# Reshaping a minibinder against an SgcJ/EcaC family oxidoreductase

The target is an SgcJ/EcaC family oxidoreductase from Streptomyces lincolnensis.

Target sequence: MTTTTESLENGNLMSTVSKDPSTATGTPDRVRDEADIRELYAALLGSWGDAEAYVDHFTPDADYIVSSGVVERGREEMVAGHRLIFTTWAHGTRLAGAIDSIRFLTSDVAFVIAHGTMLLPGQEEIDPRELTVYSLVAVRAGTAWRFAGYQNTPVQEHAV

Its site combines strand residues (Tyr64, Val66, Val70), a helix (His82, Leu84, Ile85) and loops (Ser68, Thr88, Trp89, His91, Leu120, Pro121).

The binder starts from this sequence: MTRRERFREDLKREKEKLERRLSAAGDAPPLTPEALRAFARFKFGNVEEDPELAEELEETIRE

The two are predicted to dock like this:
């Protein structure tokens, strides 16, 4: 019968309590992966206006669903659709927004929720009636992350 | 109200909203027929697959 362990903890060193348990195999880079996905999203927003550069952030077979429910499938359709709007009614626009959450489904796949809006030329403030919530699927493609899926939902002003 | 009549009302409302925002910009491009078709696809989907809605869109473009 020993009383040393019950002396409330000089004898219970922190290193012996937690043998640096790995949090999970394949997760030590989760912080780096999250930062990379946030950088990917920022780069996506920054490429708005250049259809090929914008679509380069997606996998070649990605599905892109716009708010009306139209689906652009793969690089060729996504480029054609975005080039059309950038040379017409969306000319000179920018995107503003931010990621709200990143949830890793596997070490190589994340579900991303973000918000944003299109800013017309000369517009400097987000109009709440133009706010959109996005869902995106991010996948590890080789050494980098890309988006494999995209859908947006315009926020209703009176969502209740 | 018919589906065609509701679409006409919604399309005119959205077009007017877009025009107001573009007029606040210094160098926005004109809303050509092509731009309006692209905008309608973005807002309402593949309208041209519904003959009644496609006709209504083209009537709105001619205004």
């Amino acid at each position: 019968m020993t009383t040393t362990t019950e002396s409330l903890e000089n004898g219970n060193l922190m290193s012996t309590v937690s043998k640096d348990p790995s949090t999970a195999t394949g997760t030590p880079d989760r912080v780096r992966d999250e930062a990379d996905i946030r950088e990917l999203y920022a780069a996506l927003l920054g490429s708005w206006g250049d259809a090929e550069a914008y679509v380069d952030h997606f996998t070649p077979d990605a599905d892109y669903i716009v708010s009306s429910g139209v689906v652009e499938r793969g690089r060729e359709e996504m480029v054609a659709g975005h080039r059309l709007i950038f040379t017409t009614w969306a000319h000179g626009t920018r995107l503003a927004g931010a990621i709200d959450s990143i949830r890793f489904l596997t070490s190589d796949v994340a579900f991303v929720i973000a918000h944003g809006t299109m800013l017309l030329p000369g517009q400097e403030e987000i109009d709440p009636r133009e706010l959109t919530v996005y869902s995106l699927v991010a996948v590890r493609a080789g050494t980098a992350w890309r988006f494999a899926g995209y859908q947006n939902t315009p926020v209703q002003e009176h969502a209740v | 109200m018919t589906r065609r009549e509701r679409f006409r009302e919604d399309l005119k409302r959205e077009k007017e909203k877009l025009e107001r925002r573009l007029s606040a910009a210094g160098d926005a491009p004109p809303l050509t027929p092509e731009a309006l078709r692209a905008f309608a696809r973005f807002k309402f989907g593949n309208v041209e697959e519904d003959p009644e809605l496609a006709e209504e869109l083209e009537e709105t473009i001619r205004e």

It has 63 residues, so any higher number belongs to the target. Each variant is built on the best design so far, called the template, and compared with it. All structures and binding changes here are computed predictions, not laboratory measurements.

## A25Q and F42W

Binder Ala25, in a loop, rests on target Pro121, while Phe42, in helix 2, meets Trp89 and hydrogen-bonds to Ser68 through the backbone. What do the larger glutamine and tryptophan do?

Predicted affinity is higher, and this variant becomes the template. Gln25 adds a hydrogen bond to the His91 backbone, and Trp42 adds packing against Val66, His82 and Ile85, although binder Arg21 loses its salt bridge to Glu130. The broader ring probably fills the site better, but either substitution could be responsible.

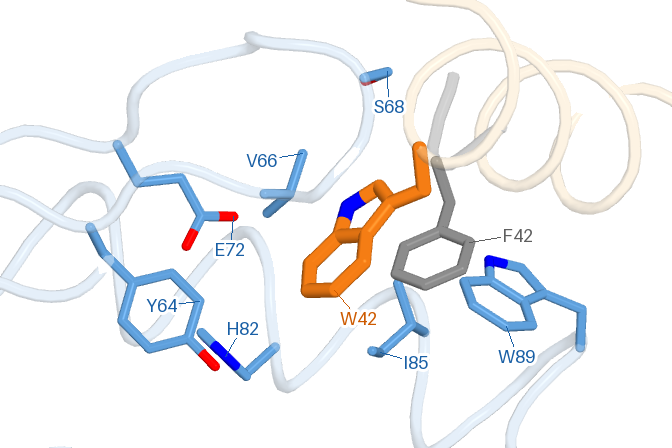
F42W near target Val66, His82, Ile85 and Trp89, with the old side chain gray, the new one orange and target residues blue. These views use one predicted model apiece and draw its polar contacts as dashes; a bond that most other predictions lack is treated as absent in the text.

## A35E and A38G

In binder helix 2, Ala35 lies against target Thr88 and Ala38 against Leu84. How do glutamate and glycine fare here?

Predicted binding is greatly reduced, and the binder cannot be placed reliably. Glutamate may crowd a close contact with a charge, while glycine removes a packing methyl group and may loosen the helix.

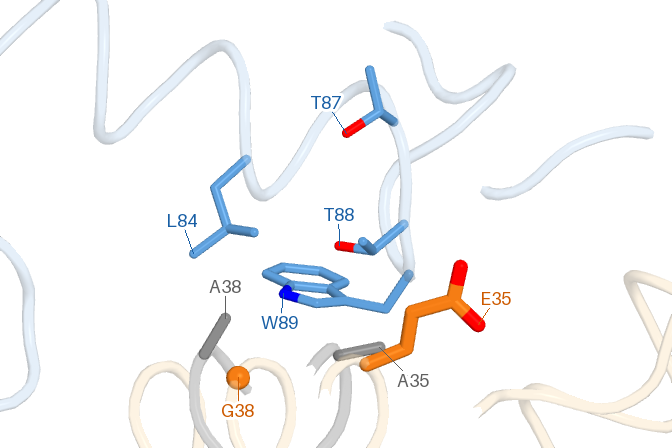
A35E and A38G beside target Leu84 and Thr88.

## Q25A, R41K and W42M

Binder Gln25 bonds to target His91, Arg41 in helix 2 contacts Ser68 and Val70, and Trp42 sits among Val66, His82, Ile85 and Trp89. What if they become alanine, lysine and methionine?

The combination is computed to be strongly unfavorable, with no dependable bound structure. Alanine cannot make the glutamine's hydrogen bond, and flexible methionine probably replaces a flat ring poorly.

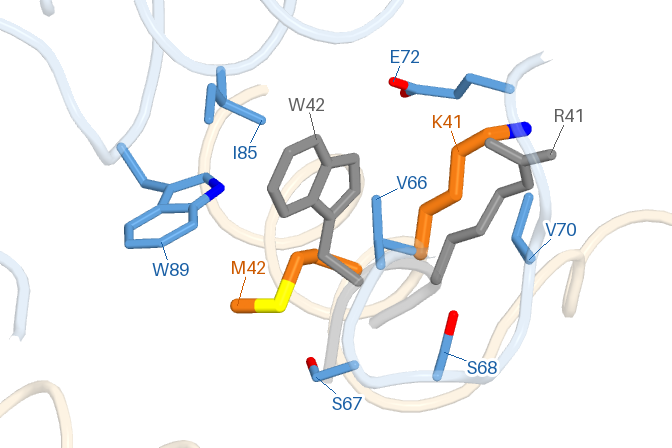
W42M and R41K near target Val66, Val70 and Trp89.

## L18Y and R41F

Leu18, in binder helix 1, touches target Trp89, and Arg41 lies across Val70. Do these positions suit aromatic rings?

Predicted affinity is lower. Tyr18 bonds to the Trp89 backbone and reaches Leu120, Phe41 keeps the arginine's contacts, and binder Arg21 regains its salt bridge. However, Gln25 loses its bond to His91 and Pro29 leaves Thr88, so losses in the binder's loop may outweigh the gains.

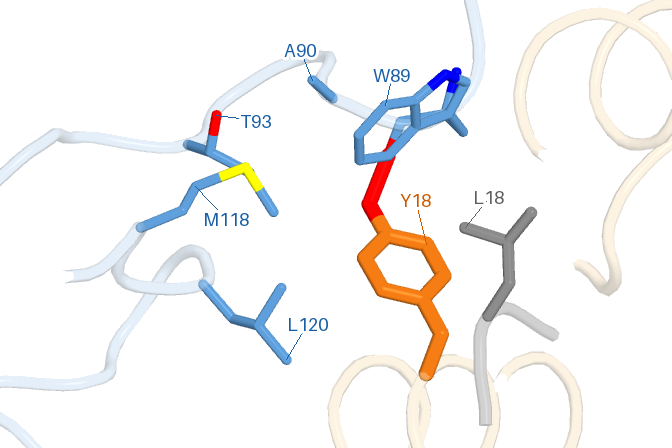
L18Y beside target Trp89 and Leu120.

## A28V and E34D

The binder's loop residue Ala28 grazes target His91, and Glu34 in helix 2 only brushes Leu84. What comes of a branched valine and a shorter acid?

Predicted binding is reduced, and the binder's placement is uncertain. Such light contacts explain little, though valine may restrict the loop and aspartate generally suits helices less than glutamate does.

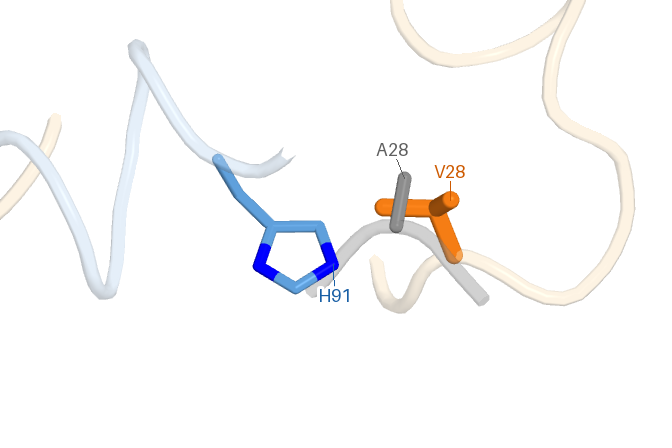
A28V near target His91, with the variant laid onto the template's pose.

## W42M, K43Y and N46L

Binder Trp42 nestles between target Val66 and Trp89, whereas Lys43 scarcely meets Ser68 and the loop residue Asn46 skims Val70. How do methionine, tyrosine and leucine compare?

Together they are computed to be unfavorable, and no trustworthy complex emerges. Losing the tryptophan's packing is a likely cause, though the other substitutions may contribute.

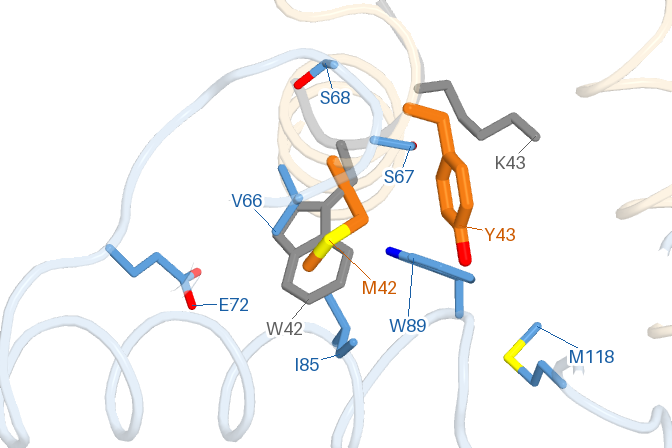
W42M and K43Y near target Val66, Ser68 and Trp89.

## R21L and W42R

Arg21, in binder helix 1, leans on target Leu120, and Trp42 contacts Val66, His82, Ile85 and Trp89. What happens when the first loses a charge and the second gains one?

Predicted affinity is much lower, with no clear docking arrangement. Arginine at 42 would put a charge among largely nonpolar neighbors, which is probably costly.

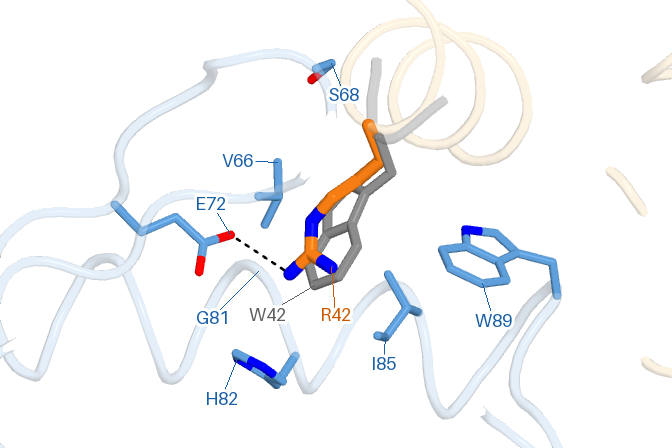
W42R among target Val66, His82, Ile85 and Trp89.

## R6Y and P29V

Arg6, in binder helix 1, has no consistent target contact, while Pro29 in the loop rests against Thr88 and His91. What do tyrosine and valine bring?

They reduce predicted binding and leave the complex poorly defined. Proline restricts the backbone and may hold the loop against the target, although an effect from position 6 cannot be excluded.

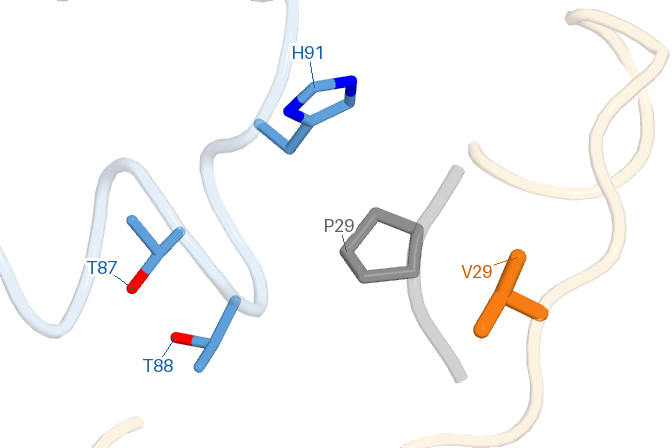
P29V near target Thr88 and His91, with the variant overlaid on the template's pose.

## K43M

Lys43, in binder helix 2, makes only glancing contact with target Ser68. Does an uncharged chain of similar length make a difference?

The substitution is computed to be unfavorable. Met43 touches Ser68 just as lightly, so the contacts do not explain the result.

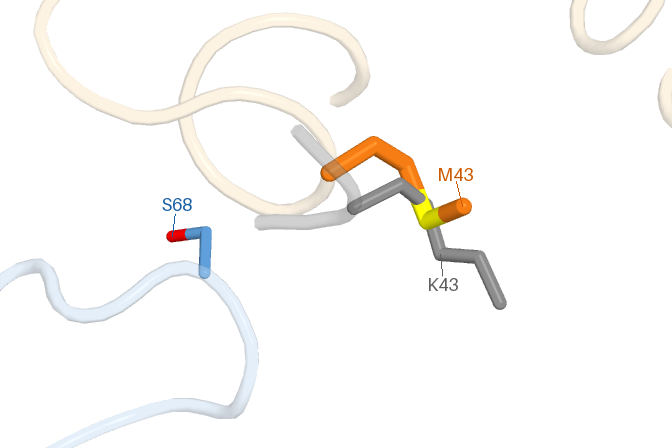
K43M beside target Ser68.

## A28G

Binder Ala28 sits at the fringe of target His91. What follows from removing its methyl group?

Predicted affinity is much higher, and this variant becomes the template. Gly28 still hardly meets His91, but binder Gln25 now bonds to that histidine's side chain as well as its backbone. Glycine permits backbone angles that alanine disfavors, which may let the loop settle into a better fit.

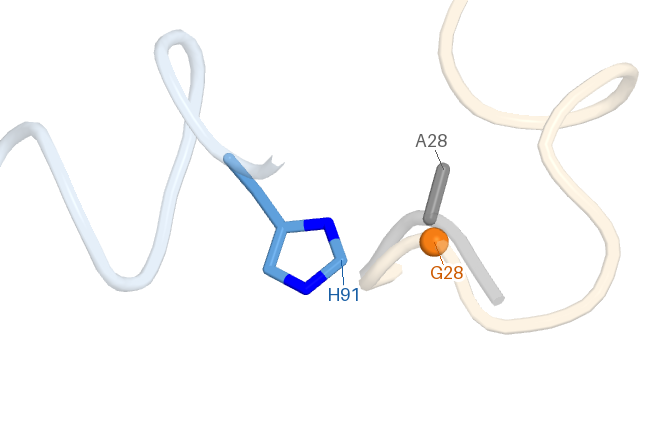
A28G beside target His91.

## W42F

In this template, binder Trp42 contacts target Tyr64, Val66, His82, Ile85 and Trp89. How does the original phenylalanine perform now?

Predicted binding is sharply reduced. Phe42 keeps Val66, Trp89 and the backbone bond to Ser68, but misses Tyr64, His82 and Ile85. Binder Gln25 also loses its bonds to His91, and Gly45 its bond to Ser68. This lone substitution suggests that the larger ring both fills the pocket and steadies contacts elsewhere.

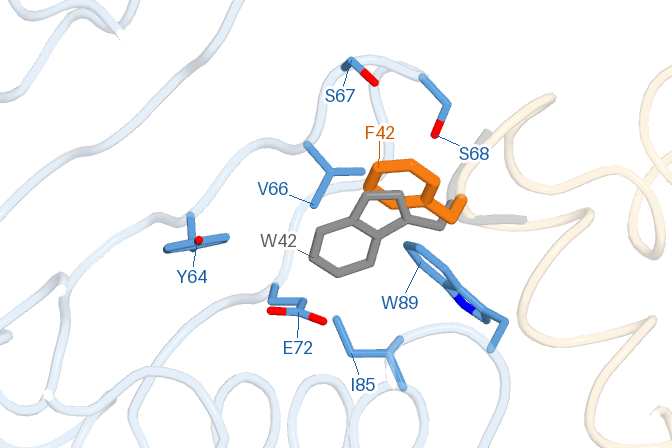
W42F among target Tyr64, Val66, Ile85 and Trp89.

## R21W, G28Y and W42N

Binder Arg21 bonds to the target's Trp89 backbone and touches Leu120, Gly28 skirts His91, and Trp42 occupies the pocket. What if the first two become aromatic and the third becomes asparagine?

The variant is computed to be highly unfavorable and has no reliable placement. Small, polar asparagine probably underfills the pocket, while the other substitutions remove arginine's bonding group and glycine's flexibility.

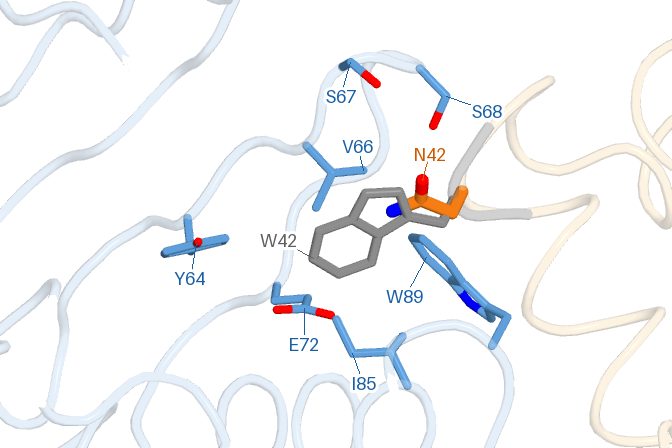
W42N near target Tyr64, Val66, Ile85 and Trp89.

## L22Y and W42F

Leu22, in binder helix 1, lightly brushes target Thr88 and Trp89, while Trp42 spans the pocket from Tyr64 to Trp89. How does tyrosine at 22 pair with phenylalanine at 42?

Predicted affinity is far lower, and the binder shifts. Tyr22 bonds to the Trp89 backbone and meets Leu120, while binder Arg21 trades its Trp89 bond for a salt bridge to Glu130. Phe42 packs only against Trp89, and Gln25 loses the His91 backbone. The new contacts apparently cannot make up for the smaller ring.

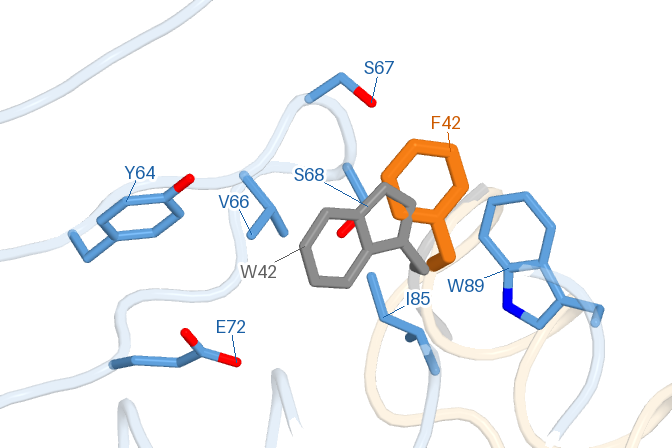
W42F near target Val66, Ser68 and Trp89.

## W42Y

Binder Trp42 reaches both the target's strand residues Tyr64 and Val66 and its helix residues His82 and Ile85. What about tyrosine, another aromatic with a polar group?

Here predicted binding is greatly reduced. Tyr42 retains only Trp89 and the backbone bond to Ser68, and binder Gln25 loses the His91 side chain. A hydroxyl seems a poor replacement for the breadth of tryptophan's fused rings.

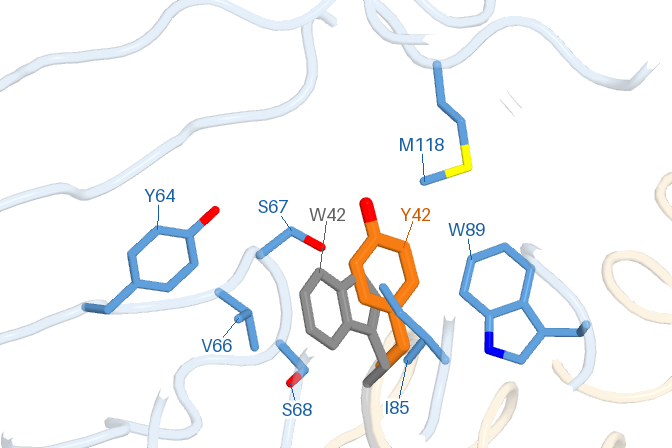
W42Y among target Tyr64, Val66, Ile85 and Trp89.

## F39W

Phe39, in binder helix 2, lies against target Trp89. What does a larger ring do here?

It is computed to be strongly unfavorable. Trp39 gains no new partner, while binder Gln25 loses its bond to the His91 side chain and Pro29 leaves Thr88. The extra bulk may displace the binder's loop.

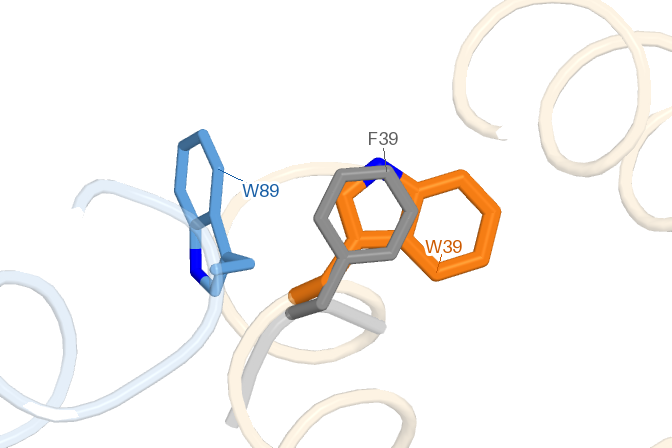
F39W beside target Trp89.

## Q25H, A35Y and F39I

Binder Gln25 bonds to target His91 and touches Pro121, Ala35 meets Thr88, and Phe39 meets Trp89. How do histidine, tyrosine and isoleucine fare?

Predicted affinity is much lower, and the bound arrangement is unresolved. Histidine may miss glutamine's bonding geometry, tyrosine may crowd Thr88, and isoleucine offers no aromatic face, but their effects cannot be separated.

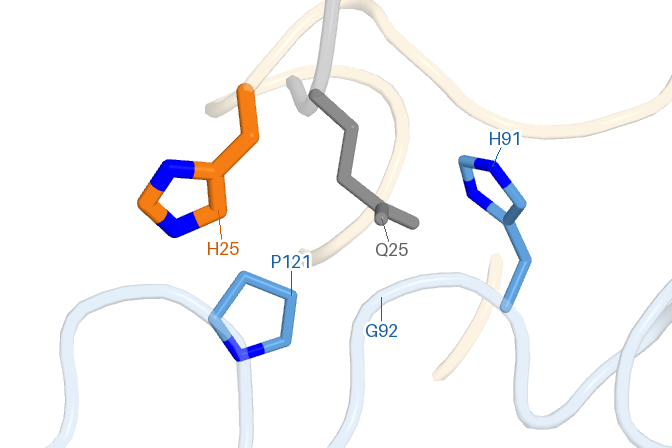
Q25H near target His91, Gly92 and Pro121, with the variant laid onto the template's pose.

## A38S, R41K and F44Y

Along binder helix 2, Ala38 touches target Leu84, Arg41 contacts Ser68 and Val70, and Phe44 just grazes Ser68. What results from two added hydroxyls and a different positive side chain?

Predicted binding is improved, and this variant becomes the template. Ser38 keeps Leu84 and adds a hydrogen bond to Trp89, while Lys41 and Tyr44 preserve their predecessors' contacts. The new bond from a compact side chain is a plausible reason, though no variant isolates it.

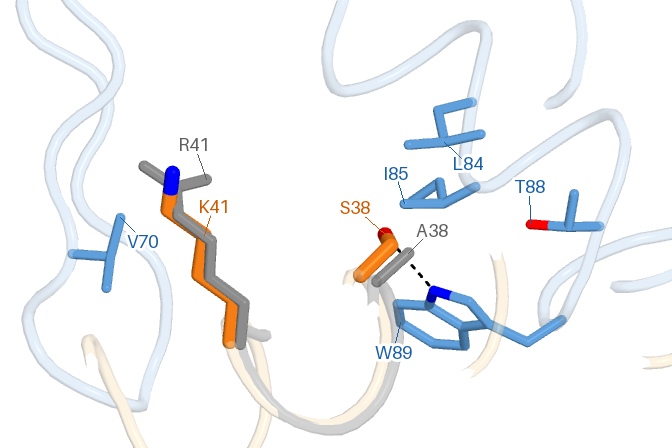
A38S and R41K near target Val70, Leu84 and Trp89.

## N46R

Asn46, in the loop after binder helix 2, scarcely reaches target Val70. Does a long, charged arginine change anything?

Predicted binding is essentially unchanged, so the template keeps asparagine. Arg46 makes the same faint contact, probably because it lies at the interface's edge.

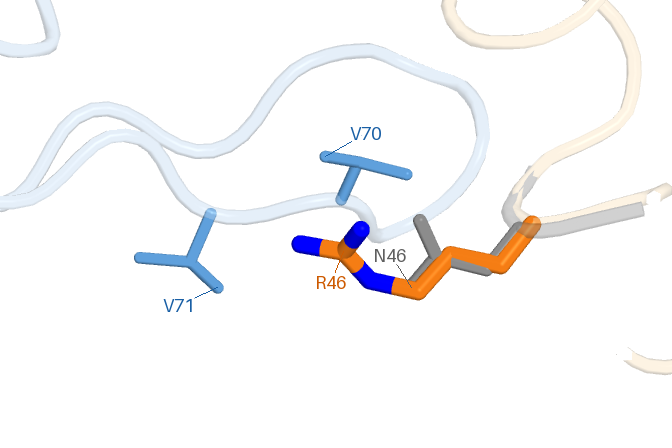
N46R near target Val70 and Val71.

## The resulting design

The best design carries A25Q, A28G, A38S, R41K, F42W and F44Y, and its predicted affinity is much higher than the starting binder's, with a confidently modelled interface.

Its sequence is: MTRRERFREDLKREKEKLERRLSAQGDGPPLTPEALRSFAKWKYGNVEEDPELAEELEETIRE

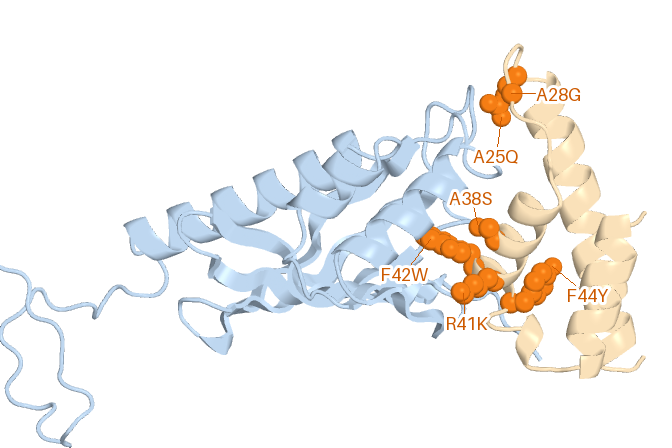
The whole final complex, with the target pale blue, the binder pale orange and side chains that differ from the start as orange spheres.

## What this target wants from a binder

The predictions most clearly favor tryptophan at binder position 42, packed against target Val66, His82, Ile85 and Trp89. Every variant that replaces it has lower predicted affinity, even with another aromatic. They also favor a loop fitted to target His91, with glutamine at 25 for hydrogen bonds, glycine at 28 and, less certainly, proline at 29.

Around target Trp89, the favored binder packs Leu18 and Phe39 and forms hydrogen bonds through Arg21 and a small serine at 38. Alanine at 35 sits against Thr88, and lysine or arginine at 41 covers Val70, with backbone bonds from 41 and 42 to Ser68.

The predictions argue against tryptophan at 39 and methionine at 43 and, from combined substitutions only, against bulk or charge at 35. Added contacts do not improve predicted binding in variants that also give up the pocket packing or the bonds to His91.